The target is bacterial flavodoxin.

Target sequence: MKIGLFYGSDTGNTEEVVNSLIELLGAENIDEHYVSDASAETFAEYERIVIGIPTWYDGELQSDWETAYDNYFQEIDFTGKTVAIFGLGDQHGYGDWFIDGVGILADVVMENGGQLIGLWDAEGYEYAASKAEIELEGHTYFKGLAIDVDNEPELTDERLQIWTEQILEEFES

Starting minibinder sequence: SESERRERLRRIALALFQEMVKAQMKKAGRELAKSGDPEEREEILQTLQRRVEVLLEEFEKRMEALQ

All structures and effects on binding described here are a computer model's best guesses, not measurements.

## Mutant 1: A23L+R62N

May I ask whether A23L+R62N is bad news for binding? Yes, it is predicted to be very bad news, so the starting design remains the parent sequence on which swaps are made. Leu23 keeps alanine's contacts with the target's Met110 and Glu111 and also reaches Asp107, while Asn62 gives up arginine's hydrogen bond to the target's Ser173. The binder's Leu9, Met20 and Lys27 lose contacts too. Leucine may be too bulky here, but either swap could be responsible.

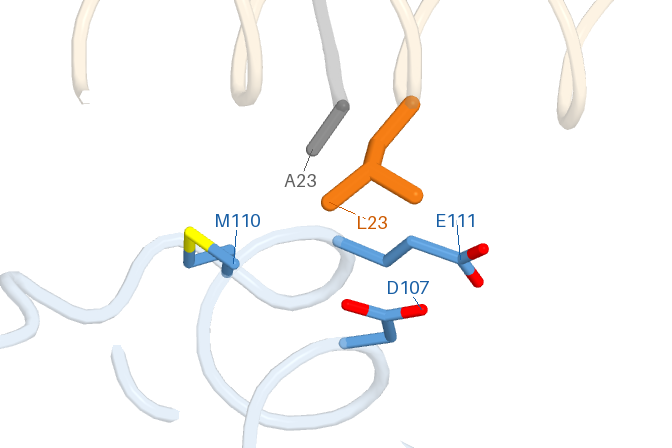
A23L, with the old side chain in gray, the new one in orange, and the target's Asp107, Met110 and Glu111 in blue. In every panel, a dashed line is a polar contact in that particular model; the text goes by what most predictions agree on, which may be fewer bonds.

## Mutant 2: E19V+M20D

Is E19V+M20D likely to gain or lose affinity? It is likely to lose a great deal. The binder's Glu19 lies against the target's Met110 and Ile134 and forms a salt bridge with Lys143; valine keeps only Ile134. The binder's Met20 rests on the target's Met110 and Gln115, whereas aspartate merely grazes the surface. Breaking a charge pair and putting a charge beside a greasy side chain could both be costly.

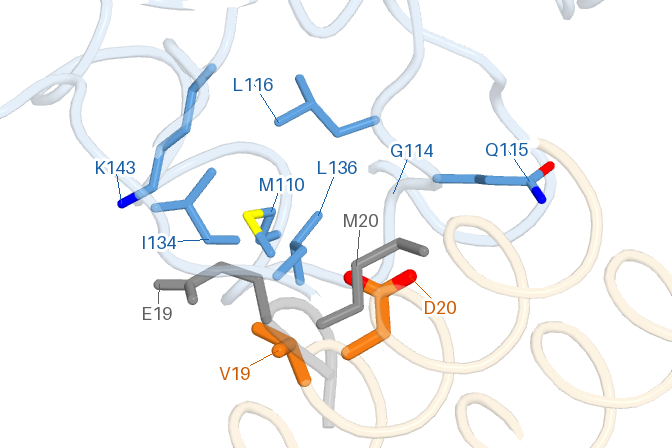
E19V+M20D among target residues including Met110, Gln115, Ile134 and Lys143.

## Mutant 3: A23T

Does A23T reduce the binder's affinity? No, predicted affinity stays about where it is, and the parent sequence keeps alanine. Threonine sits against the target's Met110 and Glu111 just as alanine does, suggesting room for a slightly larger side chain but no reward for it.

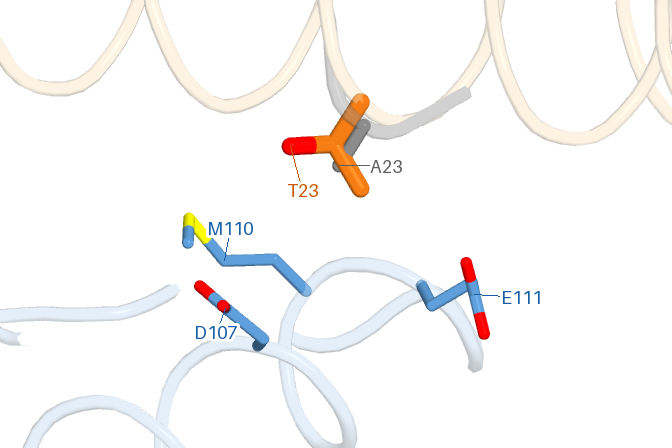
A23T beside the target's Asp107, Met110 and Glu111.

## Mutant 4: Q24A

Could Q24A weaken the interaction? That is unlikely: it is predicted to strengthen it, and this mutant becomes the parent sequence. Gln24, in the binder's first helix, hydrogen bonds to the target's backbone at Met110 and Glu111, while alanine makes no lasting contact. Other binder residues take over, with Lys27 bonding to the Glu111 backbone and Arg51 moving from there to Met110. The binder's Leu16 also reaches the target's Ile117. A small residue at position 24 may let its neighbors settle more favorably.

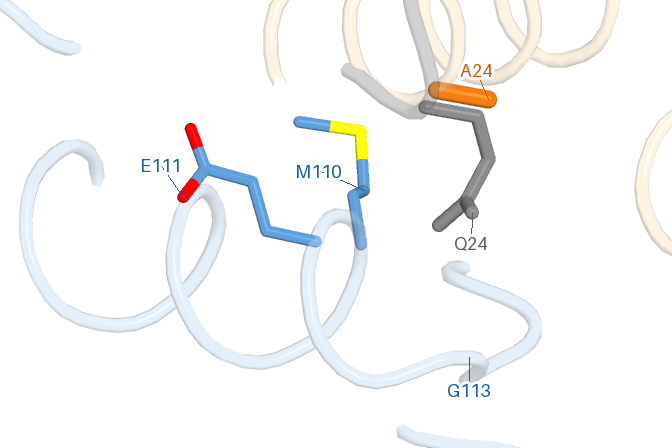
Q24A facing the target's Met110, Glu111 and Gly113.

## Mutant 5: T47R+E58Q

Is T47R+E58Q tolerated without loss of affinity? Yes, predicted affinity is essentially unchanged, and neither swap is kept. Both lie in the binder's second helix. Position 47 has no stable partner with either side chain, and position 58 only brushes the target's Gln115, charged or not.

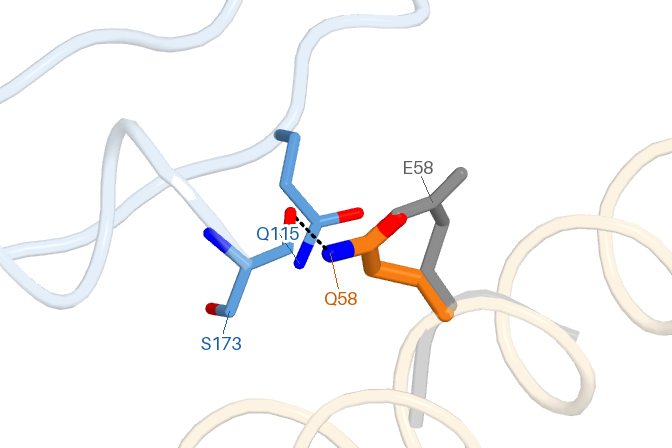
E58Q near the target's Gln115 and Ser173.

## Mutant 6: R51Q

Would R51Q be bad news for binding? Yes, binding is predicted to weaken. From the second helix, Arg51 hydrogen bonds to the target's backbone at Met110, Gly113 and Gly114. Glutamine holds none of these, and the binder's Met20 slips off the target's Gln115. The shorter side chain probably cannot reach that backbone in this pose.

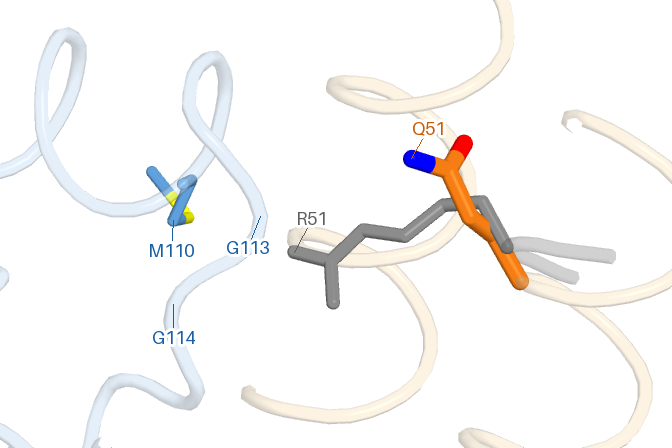
R51Q opposite the target's Met110, Gly113 and Gly114.

## Mutant 7: R51Q+A65S

Should we expect R51Q+A65S to gain or lose affinity? It is expected to lose affinity. Gln51 again lacks arginine's backbone bonds, and the binder's Lys27 and Arg62 lose theirs to the target's Glu111 and Glu170. Position 65, near the binder's end, engages the target as neither alanine nor serine, so it seems to offer no compensation.

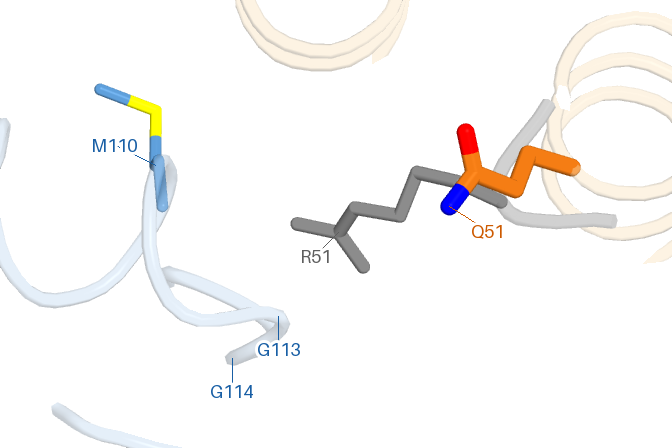
R51Q in this double mutant, with the target's Met110, Gly113 and Gly114.

## Mutant 8: V54T

Does V54T lower affinity for the target? No, the prediction leaves it much as it is, and valine stays. Threonine has a similar shape with a hydroxyl in place of a methyl group, and neither residue makes lasting contact from this spot on the second helix.

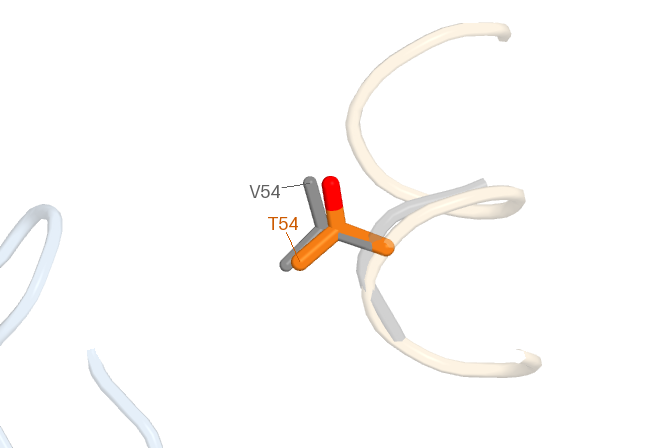
V54T, with no target residue close enough to be drawn.

## Mutant 9: M20Y

Could M20Y weaken the interaction with the target? Yes, it is predicted to weaken it severely. The binder's Met20 nestles against the target's Met110 and Gln115, but with tyrosine the binder cannot be placed reliably at all. A rigid ring may not fit where flexible methionine does, though there are no trustworthy new contacts to confirm this.

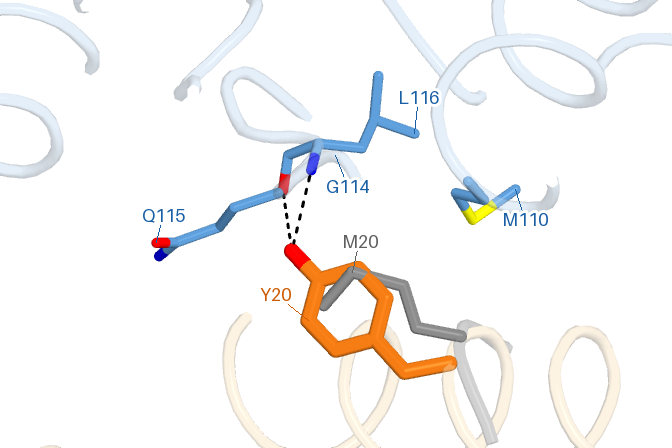
M20Y with the target's Met110, Gly114, Gln115 and Leu116.

## Mutant 10: L14E+E19D

Can the binder take L14E+E19D without losing affinity? No, predicted affinity falls sharply, and how the mutant would sit is uncertain. In the parent sequence, Leu14 touches the target's Leu136 and Glu19 pairs with its Lys143. Glu14 would bring charge to a hydrophobic contact, and the shorter Asp19 might miss the salt bridge. Their effects cannot be separated here.

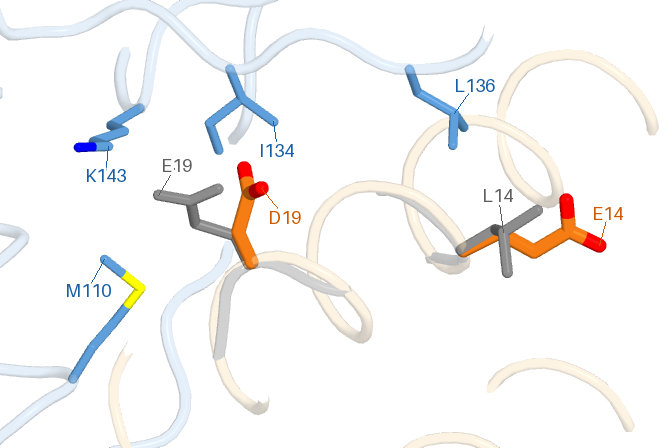
L14E+E19D laid onto the parent sequence's pose, with the target's Met110, Ile134, Leu136 and Lys143.

## Mutant 11: R5L+K27Y

Is R5L+K27Y bad news for binding? No, it is predicted to be neither good nor bad, and the parent sequence stands. Leu5 drops a salt bridge to the target's Glu169, while Tyr27 still leans on its Glu111 but lacks lysine's backbone bond. The binder shifts, leaving the target's Gln166 and bringing its own Arg11 and Arg50 to the target's Glu137 and Asp77. These gains and losses appear to cancel.

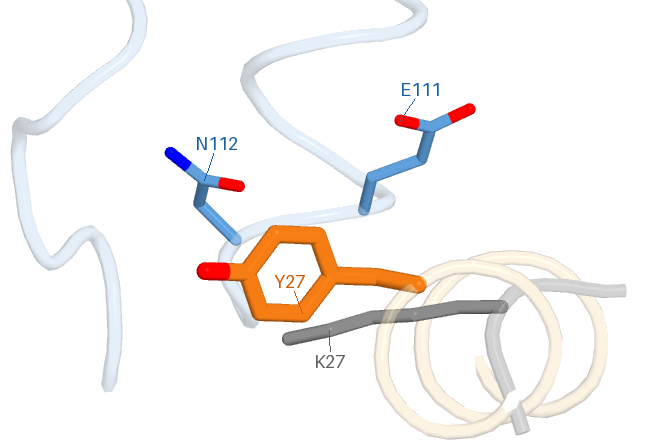
K27Y next to the target's Glu111 and Asn112.

## Mutant 12: R62P

Is R62P more likely to gain affinity or lose it? A large loss is predicted. The binder's Arg62 bonds to the backbone of the target's Glu170 and rests against Ser173, and proline does neither. Proline also lacks the backbone hydrogen that a helix relies on, so it may distort the end of the second helix.

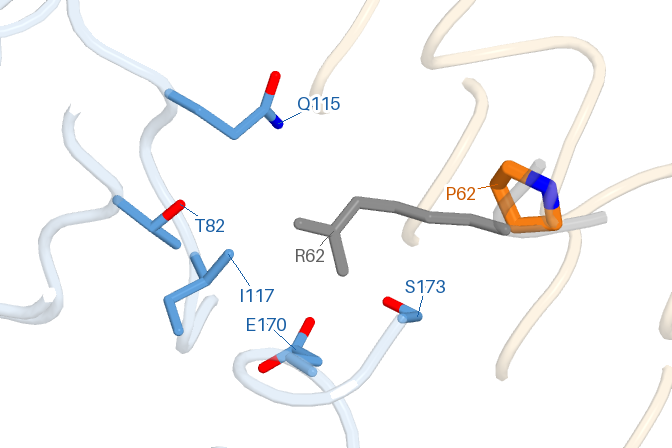
R62P near target residues including Glu170 and Ser173.

## Mutant 13: R51Q+E58Q

Does R51Q+E58Q reduce the binder's affinity? No, it raises predicted affinity, and both swaps join Q24A in the parent sequence. The binder repositions so that Gln51 lies against the target's Thr79 and Gly113 and bonds to the Asn112 backbone, while Gln58 settles onto the target's Gln115. The binder's Arg5, Arg8 and Leu9 let go of the target's Glu169 and Gln166, but Arg11, Met20 and Ala23 gain contacts with its Glu137, Leu116 and Glu111, respectively.

R51Q alone is unfavorable, and E58Q changes little alongside T47R, so the benefit seems to depend on the combination. Perhaps removing the charge at position 58 permits a pose in which the shorter Gln51 finds partners.

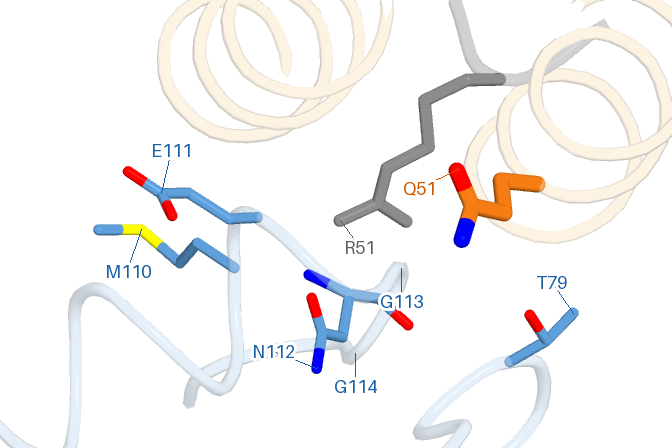
R51Q with the target's Thr79 and the stretch from Met110 to Gly114.

## Mutant 14: R50G+K61L

Might R50G+K61L weaken the interaction? Yes, the modelled interaction is much weaker. Gly50 loses arginine's salt bridge to the target's Asp77 and its contact with Thr79, while Leu61 loses only a faint touch on the target's Ser173. The binder shifts, regaining its earlier contacts with the target's Gln166 and Glu169 as its own Met20 leaves Gln115 and Leu116. R50G is the likelier cause, especially as glycine destabilizes helices, but it is not tested alone.

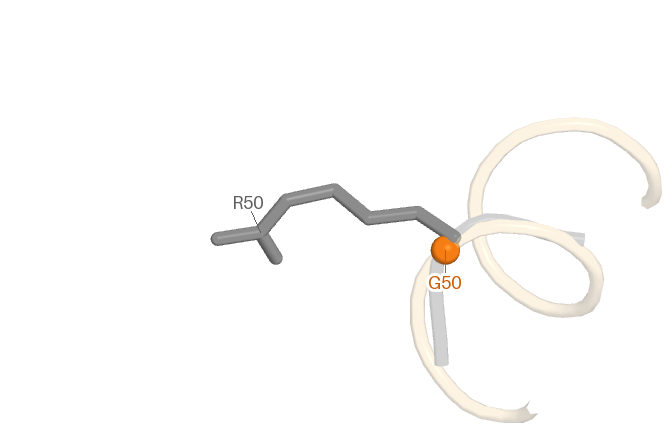
R50G, with the old binder laid onto the new pose and no target residue near enough to draw.

## Mutant 15: A24S

Is A24S tolerated without loss of affinity? Yes, computed affinity holds level, and alanine is retained. The binder's Ala24 only skims the target's Met110 and Glu111, whereas serine hydrogen bonds to the Met110 backbone. Since glutamine also bonds here and fares worse than alanine, small size seems to matter more than the bond.

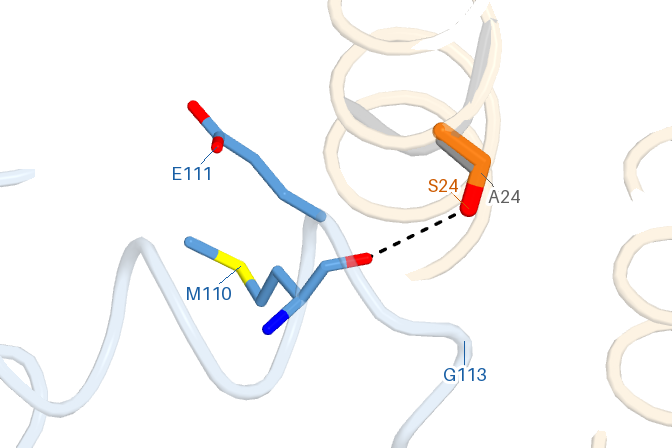
A24S facing the target's Met110, Glu111 and Gly113.

## Mutant 16: R30Q+L55M

May I ask if R30Q+L55M spells trouble for binding? No, the prediction is about even, and the swaps are not carried forward. Gln30 gives up a salt bridge to the target's Glu111, Met55 makes fuller contact with its Gly113 than leucine does, and the binder's Met20 leaves the target's Leu116. Either the salt bridge is worth little or the new packing offsets it.

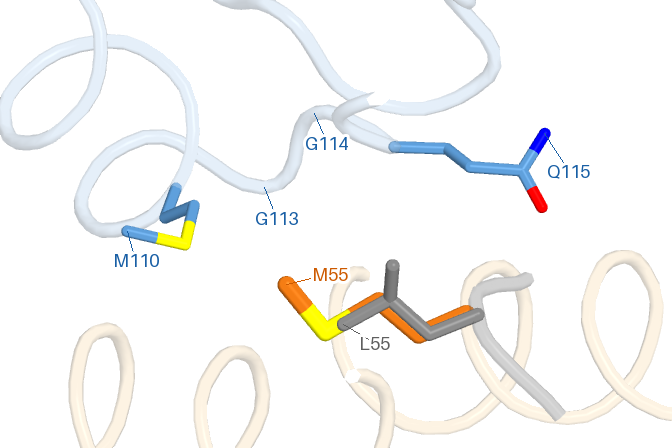
L55M beside the target's Met110, Gly113, Gly114 and Gln115.

## Mutant 17: M25Q+Q51N

Will M25Q+Q51N gain or lose affinity? Probably neither: predicted affinity holds, and so does the parent sequence. Binder position 25 has no steady partner before or after. Asn51 stays on the target's Gly113 and trades the Asn112 backbone bond for one to Thr79, suggesting that either amide can serve here.

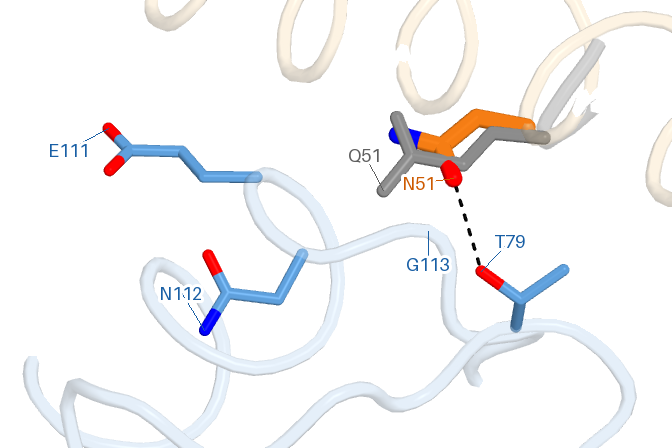
Q51N among the target's Thr79, Glu111, Asn112 and Gly113.

## Mutant 18: L55N

Does L55N reduce affinity for the target? Yes, predicted affinity drops. The binder's Leu55 lightly touches the target from Gly113 to Gln115. Asparagine adds a bond to the Gly113 backbone, but the binder's Met20 loses the target's Gln115 and Leu116. With leucine and methionine both acceptable, a hydrophobic residue here may support the surrounding packing.

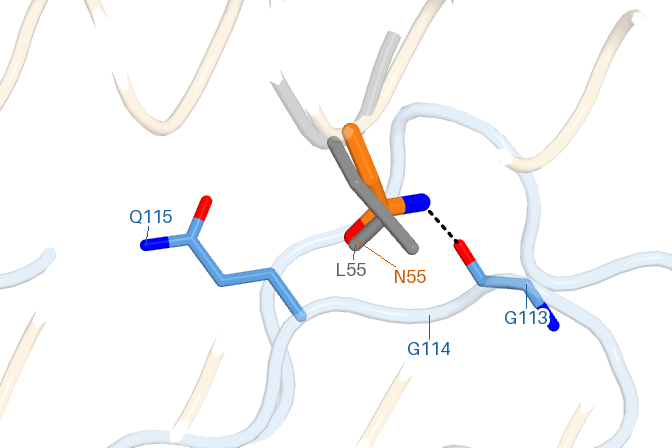
L55N alongside the target's Gly113, Gly114 and Gln115.

## Mutant 19: L16N

Could L16N weaken the interaction? That is unlikely: it is expected to stay similar, and leucine is kept. The binder's Leu16 lies against the target's Leu119 and Leu136. Asparagine retains Leu119 and bonds to the target's backbone at Leu116, while the binder's Leu55 gains contact with the target's Gln115. These additions may make up for the lost hydrophobic contact.

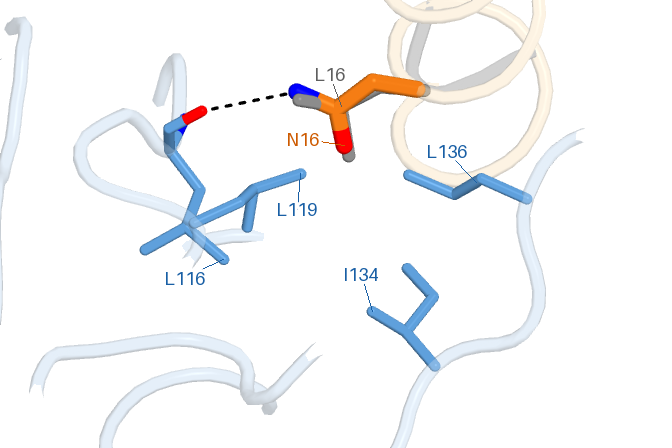
L16N with the target's Leu116, Leu119, Ile134 and Leu136.

## What the target favors

The best design overall carries Q24A+R51Q+E58Q and is predicted to bind far better than the starting design, with a confidently modelled interface.

Final sequence: SESERRERLRRIALALFQEMVKAAMKKAGRELAKSGDPEEREEILQTLQRQVEVLLEQFEKRMEALQ

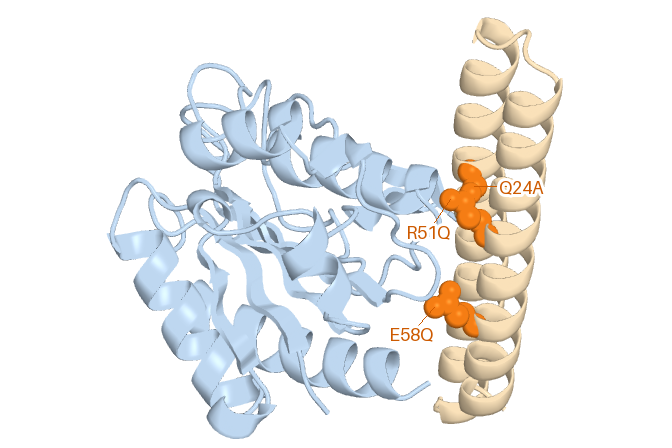
The final complex, with the target in pale blue, the binder in pale orange and the side chains that differ from the start as orange spheres.

On the binder's first helix, the predictions favor a flexible, hydrophobic Met20 against the target's Met110, Gln115 and Leu116, with small residues nearby: alanine or threonine at 23, and alanine or serine at 24. The binder's Ala15 and Leu16 cover the target's patch of Leu119 and Leu136, although position 16 also accepts asparagine. Leu14 and Glu19 look worth keeping in the binder, on evidence from double swaps only.

On the second helix, they favor Arg50 facing the target's Asp77, Arg62 reaching its Glu170 and Ser173, and a hydrophobic residue at 55. A neutral amide at 51 suits the target's Thr79 and Gly113, provided the binder also has Gln58.

The predictions argue against tyrosine at 20, proline at 62, asparagine at 55 and, less certainly, aspartate at 20, leucine at 23 and glycine at 50. An added hydrogen bond is no guarantee of improvement, and each swap is best judged with its neighbors and the resulting pose in mind.